# A nanobody against ferrous iron transport protein A

The site on this ferrous iron transport protein A, from Desulfovibrionaceae, posed a mixed chemical problem. A binder had to cover largely hydrophobic strands while also accommodating an N-terminal loop, whose exposed backbone needed hydrogen-bond partners wherever water was displaced.

Target sequence: MSFRKTLRTVGAGENAFVVAVDAGWKARTRLESLGIIPGVEIDVLNNGGGPLIVSVGEGRIMVERGIAEKVLVA

Starting nanobody: EVQLVESGGGLVKPGGSLRLSCAASGFTFSNYVMAWFRQAPGKEREFVSAIVLSRVTYYADSVKGRFTISRDNAKNSLYLQMNSLRAEDTAVYYCARAPRPTVDFEVSDMDYWGQGTLVTVSS

This is the structural model for those sequences.
Amino acid sequence: MSFRKTLRTVGAGENAFVVAVDAGWKARTRLESLGIIPGVEIDVLNNGGGPLIVSVGEGRIMVERGIAEKVLVA
Amino acid sequence: EVQLVESGGGLVKPGGSLRLSCAASGFTFSNYVMAWFRQAPGKEREFVSAIVLSRVTYYADSVKGRFTISRDNAKNSLYLQMNSLRAEDTAVYYCARAPRPTVDFEVSDMDYWGQGTLVTVSS
């Protein structure tokens, strides 16, 4: 049984809670350095078809759509 | 040594309720994904419910709305409240731990298992 919802599908103005990161070591390490790890909340500021713009803690970061597919959310 | 010990199984009539418990020891309980699985006679072990990061819950479609998973991290205990029980819920119920945060709940995704507790739903 698998329950996949990804950050890529979260609309602007919505919040997402990170459950897991399904990425290889390199992408996972990069996401962790940005504060994207299981247990954090992410506010999506823009998701209009290009890279996502998100707020994590006090920082705003750009997340490419391919990477956003690796971030599993609730 | 990691140990998971289920309790609370028994015989119950259709429509009844039962609460299962799983006592955990040998690891930092609050850090782990915990799940319930079940195995009916002659069938494969199947996912029932999971709780991830002490807050996000998942349910198999067959139990959604009837079963509620919860945990008490202070007591190192996992629970499954089963309401509106049906004959098809008859199975051995297992407590399981996953090694890291996940949304994938196959048998092979779990690293430790309890010995199980039998639930029989029968008139």
């Amino acid at each position: 049984m698998s329950f996949r919802k990804t950050l890529r599908t979260v609309g602007a103005g919505e919040n997402a809670f990170v459950v897991a990161v399904d990425a290889g070591w390199k992408a996972r390490t990069r996401l962790e350095s940005l504060g994207i790890i299981p247990g954090v909340e992410i506010d999506v500021l823009n998701n209009g078809g290009g890279p996502l713009i998100v707020s994590v803690g006090e920082g705003r970061i750009m997340v490419e759509r391919g990477i956003a597919e690796k971030v599993l959310v609730a | 040594e990691v140990q998971l010990v289920e309790s609370g199984g028994g015989l119950v009539k259709p429509g009844g309720s039962l609460r299962l418990s799983c006592a955990a020891s040998g690891f930092t309980f609050s850090n782990y994904v915990m799940a319930w699985f079940r195995q009916a006679p002659g069938k494969e072990r199947e996912f029932v419910s999971a709780i991830v990061l002490s807050r996000v819950t998942y349910y198999a479609d067959s139990v959604k709305g009837r079963f509620t998973i919860s945990r008490d991290n202070a007591k190192n205990s996992l629970y499954l409240q089963m309401n509106s029980l049906r004959a098809e819920d008859t199975a051995v119920y297992y407590c399981a731990r996953a090694p890291r945060p996940t949304v994938d709940f196959e048998v092979s995704d779990m690293d430790y298992w309890g010995q199980g507790t039998l639930v029989t739903v029968s008139s």

The structures and outcomes described here were all computed, with no binding measurements behind them. Residues are numbered sequentially along each chain, without an antibody numbering scheme.

In the starting model, the nanobody's CDR2 lay across target Phe17 and Val19 and formed a salt bridge with target Glu41. CDR3 ran alongside the target's N-terminal loop, from Met1 to Arg4.

## Phenylalanine in place of Tyr59

The first mutant removed the hydroxyl from binder Tyr59, a CDR2 residue that only grazed target Phe3. It ranked about level with the start, which remained the running best. The new ring brushed target Met1 and Phe3, and the hydroxyl seemed to matter little at this fringe of the interface.

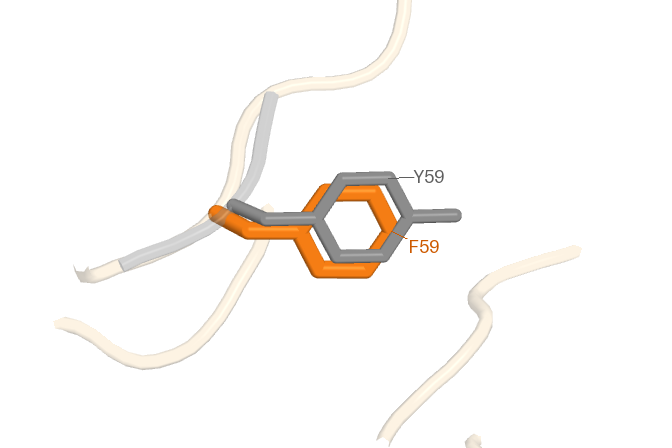
Phenylalanine (orange) in place of binder Tyr59 (gray), with no target residues, blue in other close-ups, near enough to draw. Throughout, dashed lines are the polar contacts of just the one model drawn; the text counts only contacts that most of the models share.

## Isoleucine in place of Val52, glycine in place of Ser54 and Arg100, aspartate in place of Glu106

Among these binder residues, Val52 rested on target Val19 and Glu106 hydrogen-bonded to the backbone of target Met1, while Ser54 and Arg100 had no consistent partner. The mutant came out far behind the running best in the prediction and was dropped. It could not be placed reliably on the target. Crowding at position 52 or loops loosened by glycine might have been responsible, but no change could be singled out.

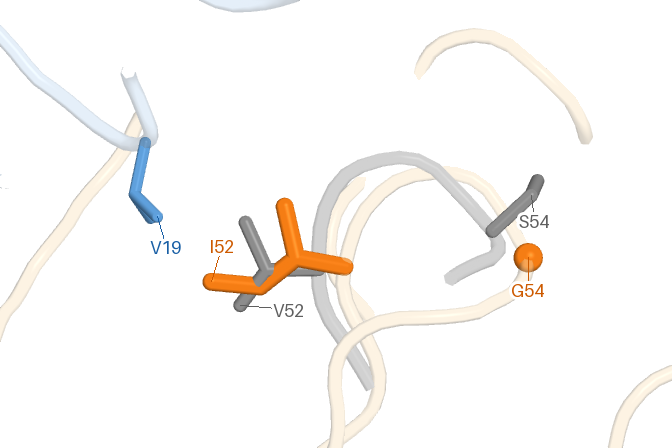
Isoleucine in place of binder Val52 and glycine in place of Ser54, overlaid on the earlier pose beside target Val19.

## Threonine in place of Val103

Binder Val103, in CDR3, sat against target Phe3, Val19 and Leu72 and shared a main-chain hydrogen bond with Phe3. With threonine there, the nanobody was predicted to bind better and became the running best.

Threonine kept all those contacts and added a hydrogen bond to the backbone of target Phe3. It has nearly the shape of valine, with a hydroxyl replacing one methyl, so it probably filled the same space while satisfying a polar group where loop met strands.

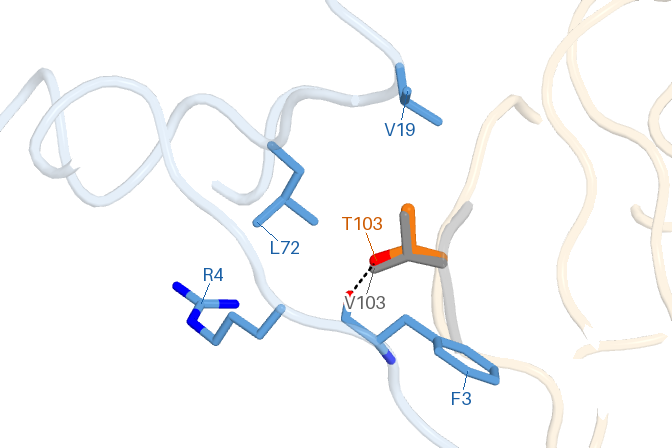
Threonine in place of binder Val103, with target Phe3, Arg4, Val19 and Leu72.

## Serine in place of Phe29

This change exchanged a large aromatic residue for a small polar one in CDR1, where binder Phe29 made no lasting contact with the target. The ranking hardly moved, and the running best stood. Serine did not engage the target either, consistent with a position outside the interface.

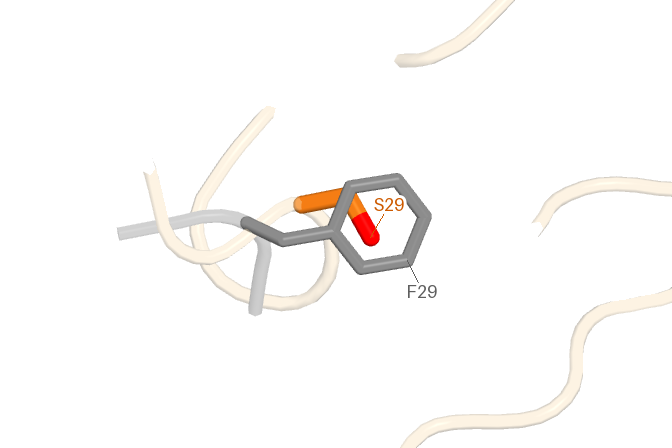
Serine in place of binder Phe29, with no target residue near enough to draw.

## Glycine in place of Asp104

In the running best, binder Asp104 hydrogen-bonded to target Ser2. The glycine mutant was far inferior by the score and was set aside. No dependable binding arrangement emerged. Glycine removed the carboxylate and may also have slackened the stretch of CDR3 that paired with the target's backbone on either side of it.

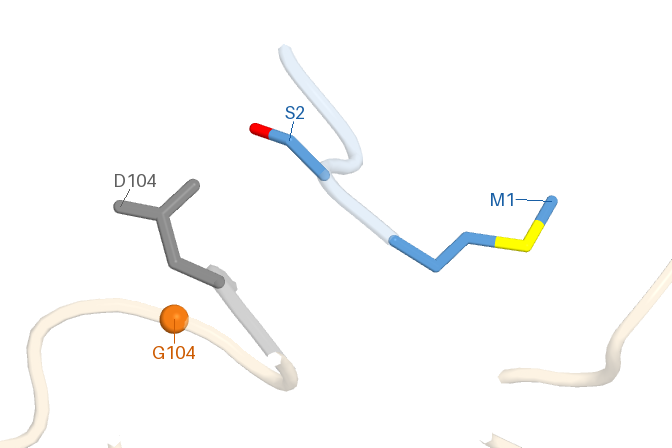
Glycine in place of binder Asp104, superimposed on the earlier pose with target Met1 and Ser2.

## Glycine in place of Glu106

Two residues along, glycine removed the side chain of binder Glu106, which had hydrogen-bonded to the backbone of target Met1. Predicted binding was about the same, and the running best kept its glutamate. Glycine made only a glancing contact with Met1. The lost bond was apparently worth little, perhaps because water competed well for the end of the target chain.

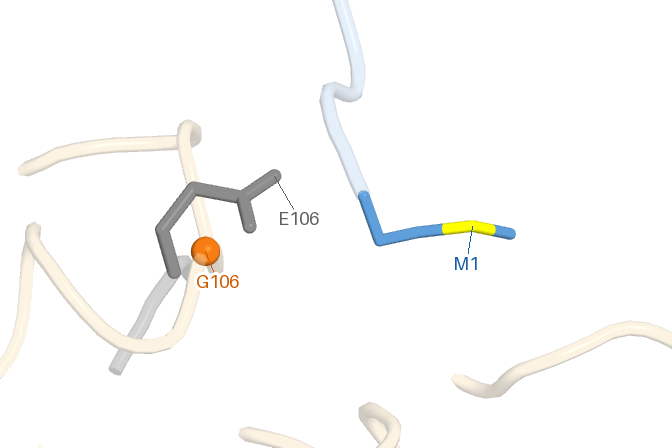
Glycine in place of binder Glu106, next to target Met1.

## Lysine in place of Asp104

Lysine put a long, positive side chain where binder Asp104 had bonded to target Ser2. This mutant ranked far lower than the running best and was not kept. Its position on the target was uncertain. Repulsion from nearby target Arg4 was possible, but glycine had also fared badly, so the simpler inference was that the aspartate itself mattered.

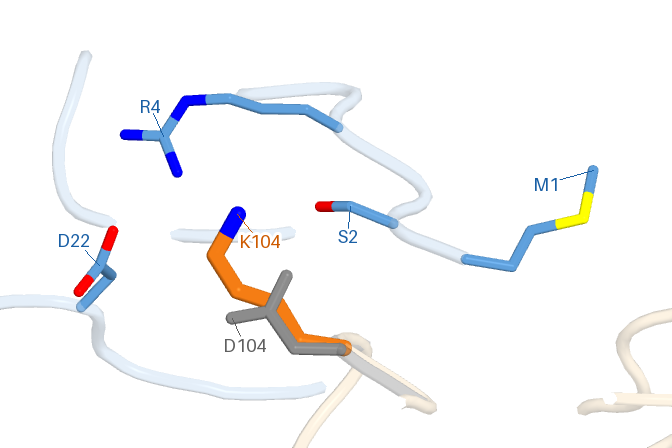
Lysine in place of binder Asp104, overlaid on the earlier pose with target Met1, Ser2, Arg4 and Asp22.

## Proline in place of Val107

Binder Val107, a CDR3 residue with no regular target partner, gave way to proline, which restricts the backbone. The prediction put the mutant roughly even with the running best, so the change was not carried forward. Proline also stayed clear of the target, and the loop seemed to accept the restriction without benefit.

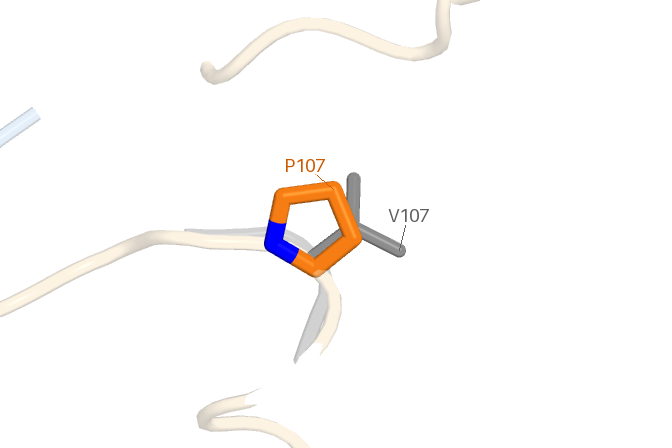
Proline in place of binder Val107, with no target residue within drawing range.

## Leucine in place of Val56

Binder Val56, in CDR2, nestled among target Phe17, Val19 and Ala74. With leucine, one carbon larger, the nanobody was predicted to bind far worse, and valine stayed.

Leucine still reached target Phe17 and Ala74 but lost Val19. Elsewhere, binder Val52 also parted from target Val19, and binder Thr103 lost both its added hydrogen bond to target Phe3 and its contact with Leu72. The longer side chain probably propped the surfaces apart despite its suitably hydrophobic chemistry.

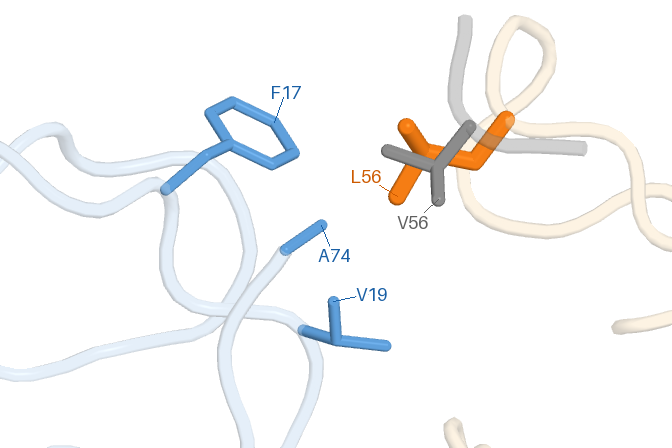
Leucine in place of binder Val56, with target Phe17, Val19 and Ala74.

## Arginine in place of Val56

Another mutant put arginine where binder Val56 met target Phe17, Val19 and Ala74. It fell far behind in the prediction, leaving the running best unchanged. The model gave no trustworthy placement. Burying a charge there would be costly, and together with leucine the result suggested too little room for a longer side chain.

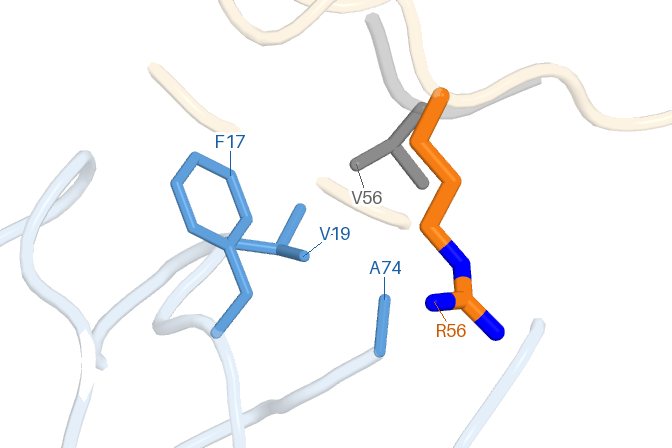
Arginine in place of binder Val56, superimposed on the earlier pose with target Phe17, Val19 and Ala74.

## Methionine in place of Tyr58

Flexible methionine replaced the ring of binder Tyr58, which lay against target Phe3. By the score this mutant was far inferior to the running best, and it was discarded. Methionine still touched Phe3, but binder Leu53 and Val56 both lost contact with target Val19. The rigid tyrosine may therefore have helped seat the rest of CDR2 on the strands.

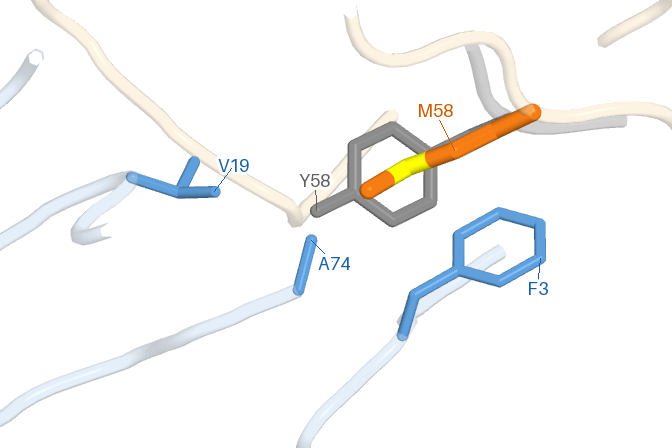
Methionine in place of binder Tyr58, with target Phe3, Val19 and Ala74.

## Threonine in place of Val33, phenylalanine in place of Leu53, glutamate in place of Arg100, leucine in place of Met110

Of these binder residues, only Leu53 consistently touched the target, at Phe17, Val19 and Pro38. The combination ranked far below the running best and went no further. It had no well-defined bound position. Phenylalanine might have been too bulky for the space leucine filled, or the charge reversal at 100 might have disturbed CDR3, but neither was tested alone.

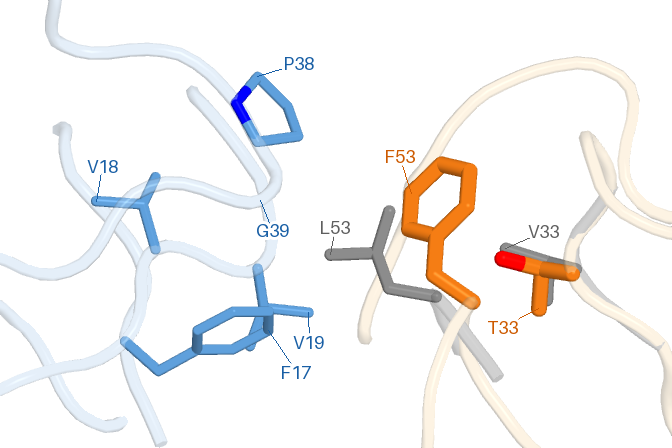
Phenylalanine in place of binder Leu53 and threonine in place of Val33, overlaid on the earlier pose with target Phe17, Val18, Val19, Pro38 and Gly39.

## Aspartate in place of Tyr32

Aspartate brought a negative charge to CDR1, where binder Tyr32 had no persistent target contact. The mutant came out ahead in the prediction and became the running best, now carrying Asp32 and Thr103. Aspartate found no target partner either, so the contacts did not explain the gain.

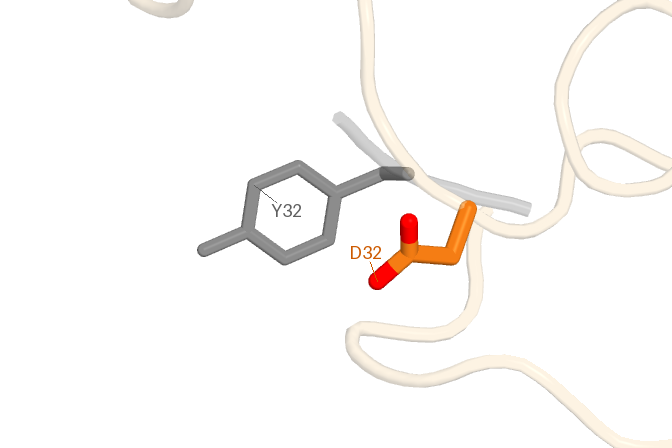
Aspartate in place of binder Tyr32, with no target residue close enough to show.

## Histidine in place of Arg55, phenylalanine in place of Tyr58, lysine in place of Thr102, tyrosine in place of Asp104

Binder Arg55 leaned on target Phe17 and formed the salt bridge with Glu41. Binder Tyr58 touched target Phe3, binder Thr102 skimmed target Val19 and Ala20, and binder Asp104 bonded to target Ser2. Predicted binding was far worse with all four changed, and the running best held.

No reliable complex was obtained. Losing Asp104 could have been enough, judging by the single changes there, so the cost of giving up the arginine remained unknown.

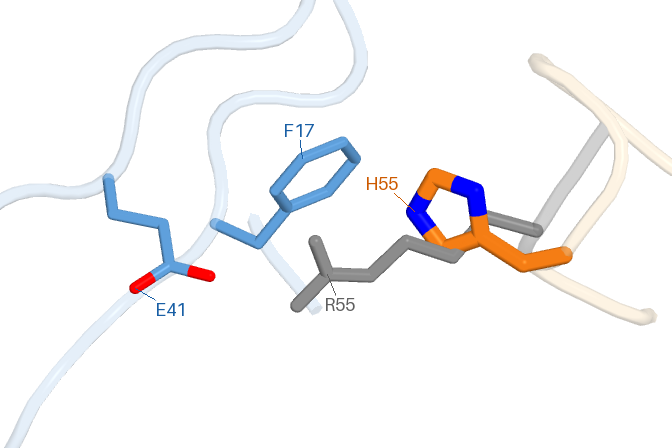
Histidine in place of binder Arg55, superimposed on the earlier pose with target Phe17 and Glu41.

## Serine in place of Val33, leucine in place of Ala98 and Met110, aspartate in place of Glu106

Here only binder Glu106 had a regular partner, the backbone of target Met1. The mutant ranked far lower than the running best and was dropped, with its placement unresolved. Since even glycine had been tolerated at 106, the loss of that bond alone was an unlikely cause. A bulkier residue at 98, at the base of CDR3, might have shifted the loop, though this was not isolated.

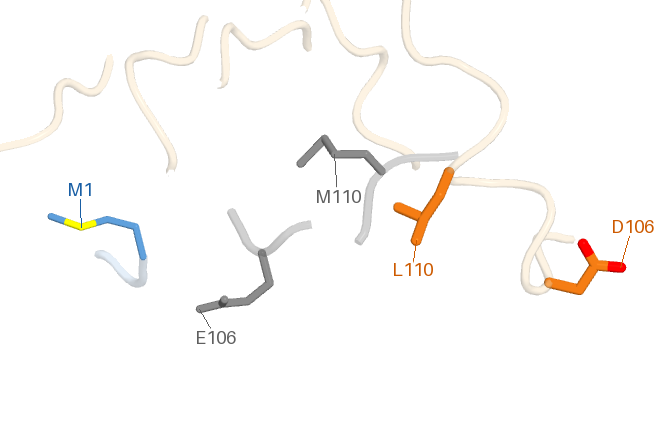
Aspartate in place of binder Glu106 and leucine in place of Met110, overlaid on the earlier pose with target Met1.

## Serine in place of Phe29, threonine in place of Val33, aspartate in place of Ser108, leucine in place of Met110

None of these binder residues, two in CDR1 and two in CDR3, was in sustained contact with the target. The mutant was superior by the score and became the running best.

The new residues also stayed off the target, so contacts offered no explanation, and the credit belonged to the set. Serine at 29 had earlier been neutral alone. Thr33 and Leu110 had appeared in a much lower-ranked mutant, and their acceptance here pointed suspicion toward that mutant's changes at 53 and 100.

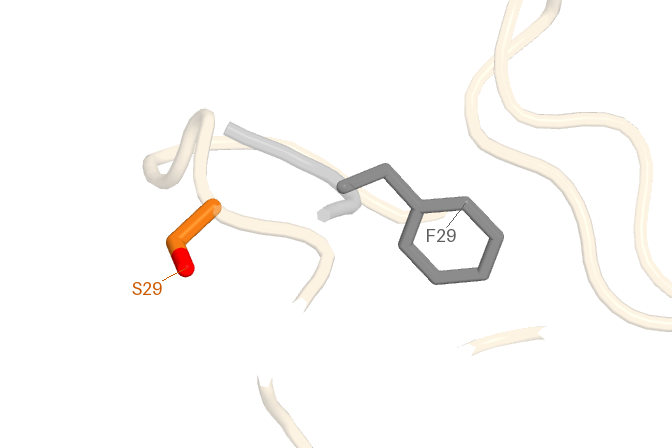
Serine in place of binder Phe29, with the previous binder overlaid on the new pose and no target residue near enough to draw.

## The final design and what the target wants

That last mutant was the overall best and was predicted to bind far better than the start, with a confidently modelled interface. It carried Ser29, Asp32, Thr33, Thr103, Asp108 and Leu110, of which only Thr103 consistently touched the target.

Final nanobody: EVQLVESGGGLVKPGGSLRLSCAASGFTSSNDTMAWFRQAPGKEREFVSAIVLSRVTYYADSVKGRFTISRDNAKNSLYLQMNSLRAEDTAVYYCARAPRPTTDFEVDDLDYWGQGTLVTVSS

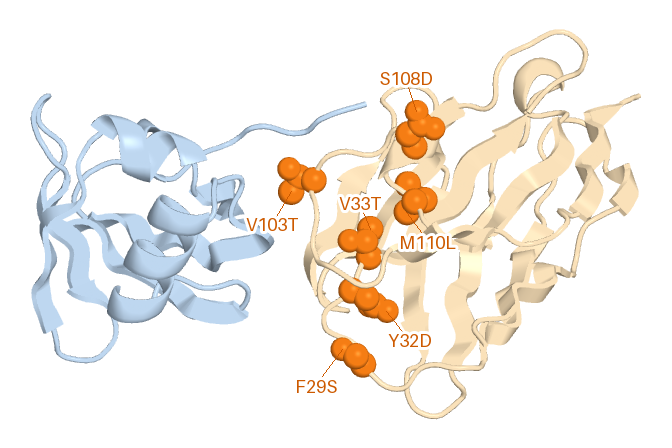
The final complex, with the target pale blue, the binder pale orange and side chains that differ from the start as orange spheres.

Along the target's N-terminal loop, the predictions favored main-chain pairing by binder residues 103 and 105, supported by short polar side chains. Threonine at 103 combined a compact fit with a hydrogen bond to the backbone of target Phe3. Aspartate at 104 bonded to target Ser2, and every mutant lacking it ranked far lower. The side chain of binder Glu106 appeared dispensable.

Over the strands, the predictions favored closely fitting hydrophobic residues, notably a small, branched valine at binder position 56, with tyrosine at 58 against neighboring target Phe3. Binder Phe47, Val52, Leu53 and Pro101 completed the nonpolar surface, and binder Arg55 paired with target Glu41, although none of these was tested alone.

The changes to avoid, by these predictions, were longer side chains at binder position 56, a flexible chain in place of the ring at 58, and loss of the aspartate at 104. Positions outside the interface offered more freedom, mostly toward polar or acidic residues, but distance from the target did not guarantee that a combination would be tolerated.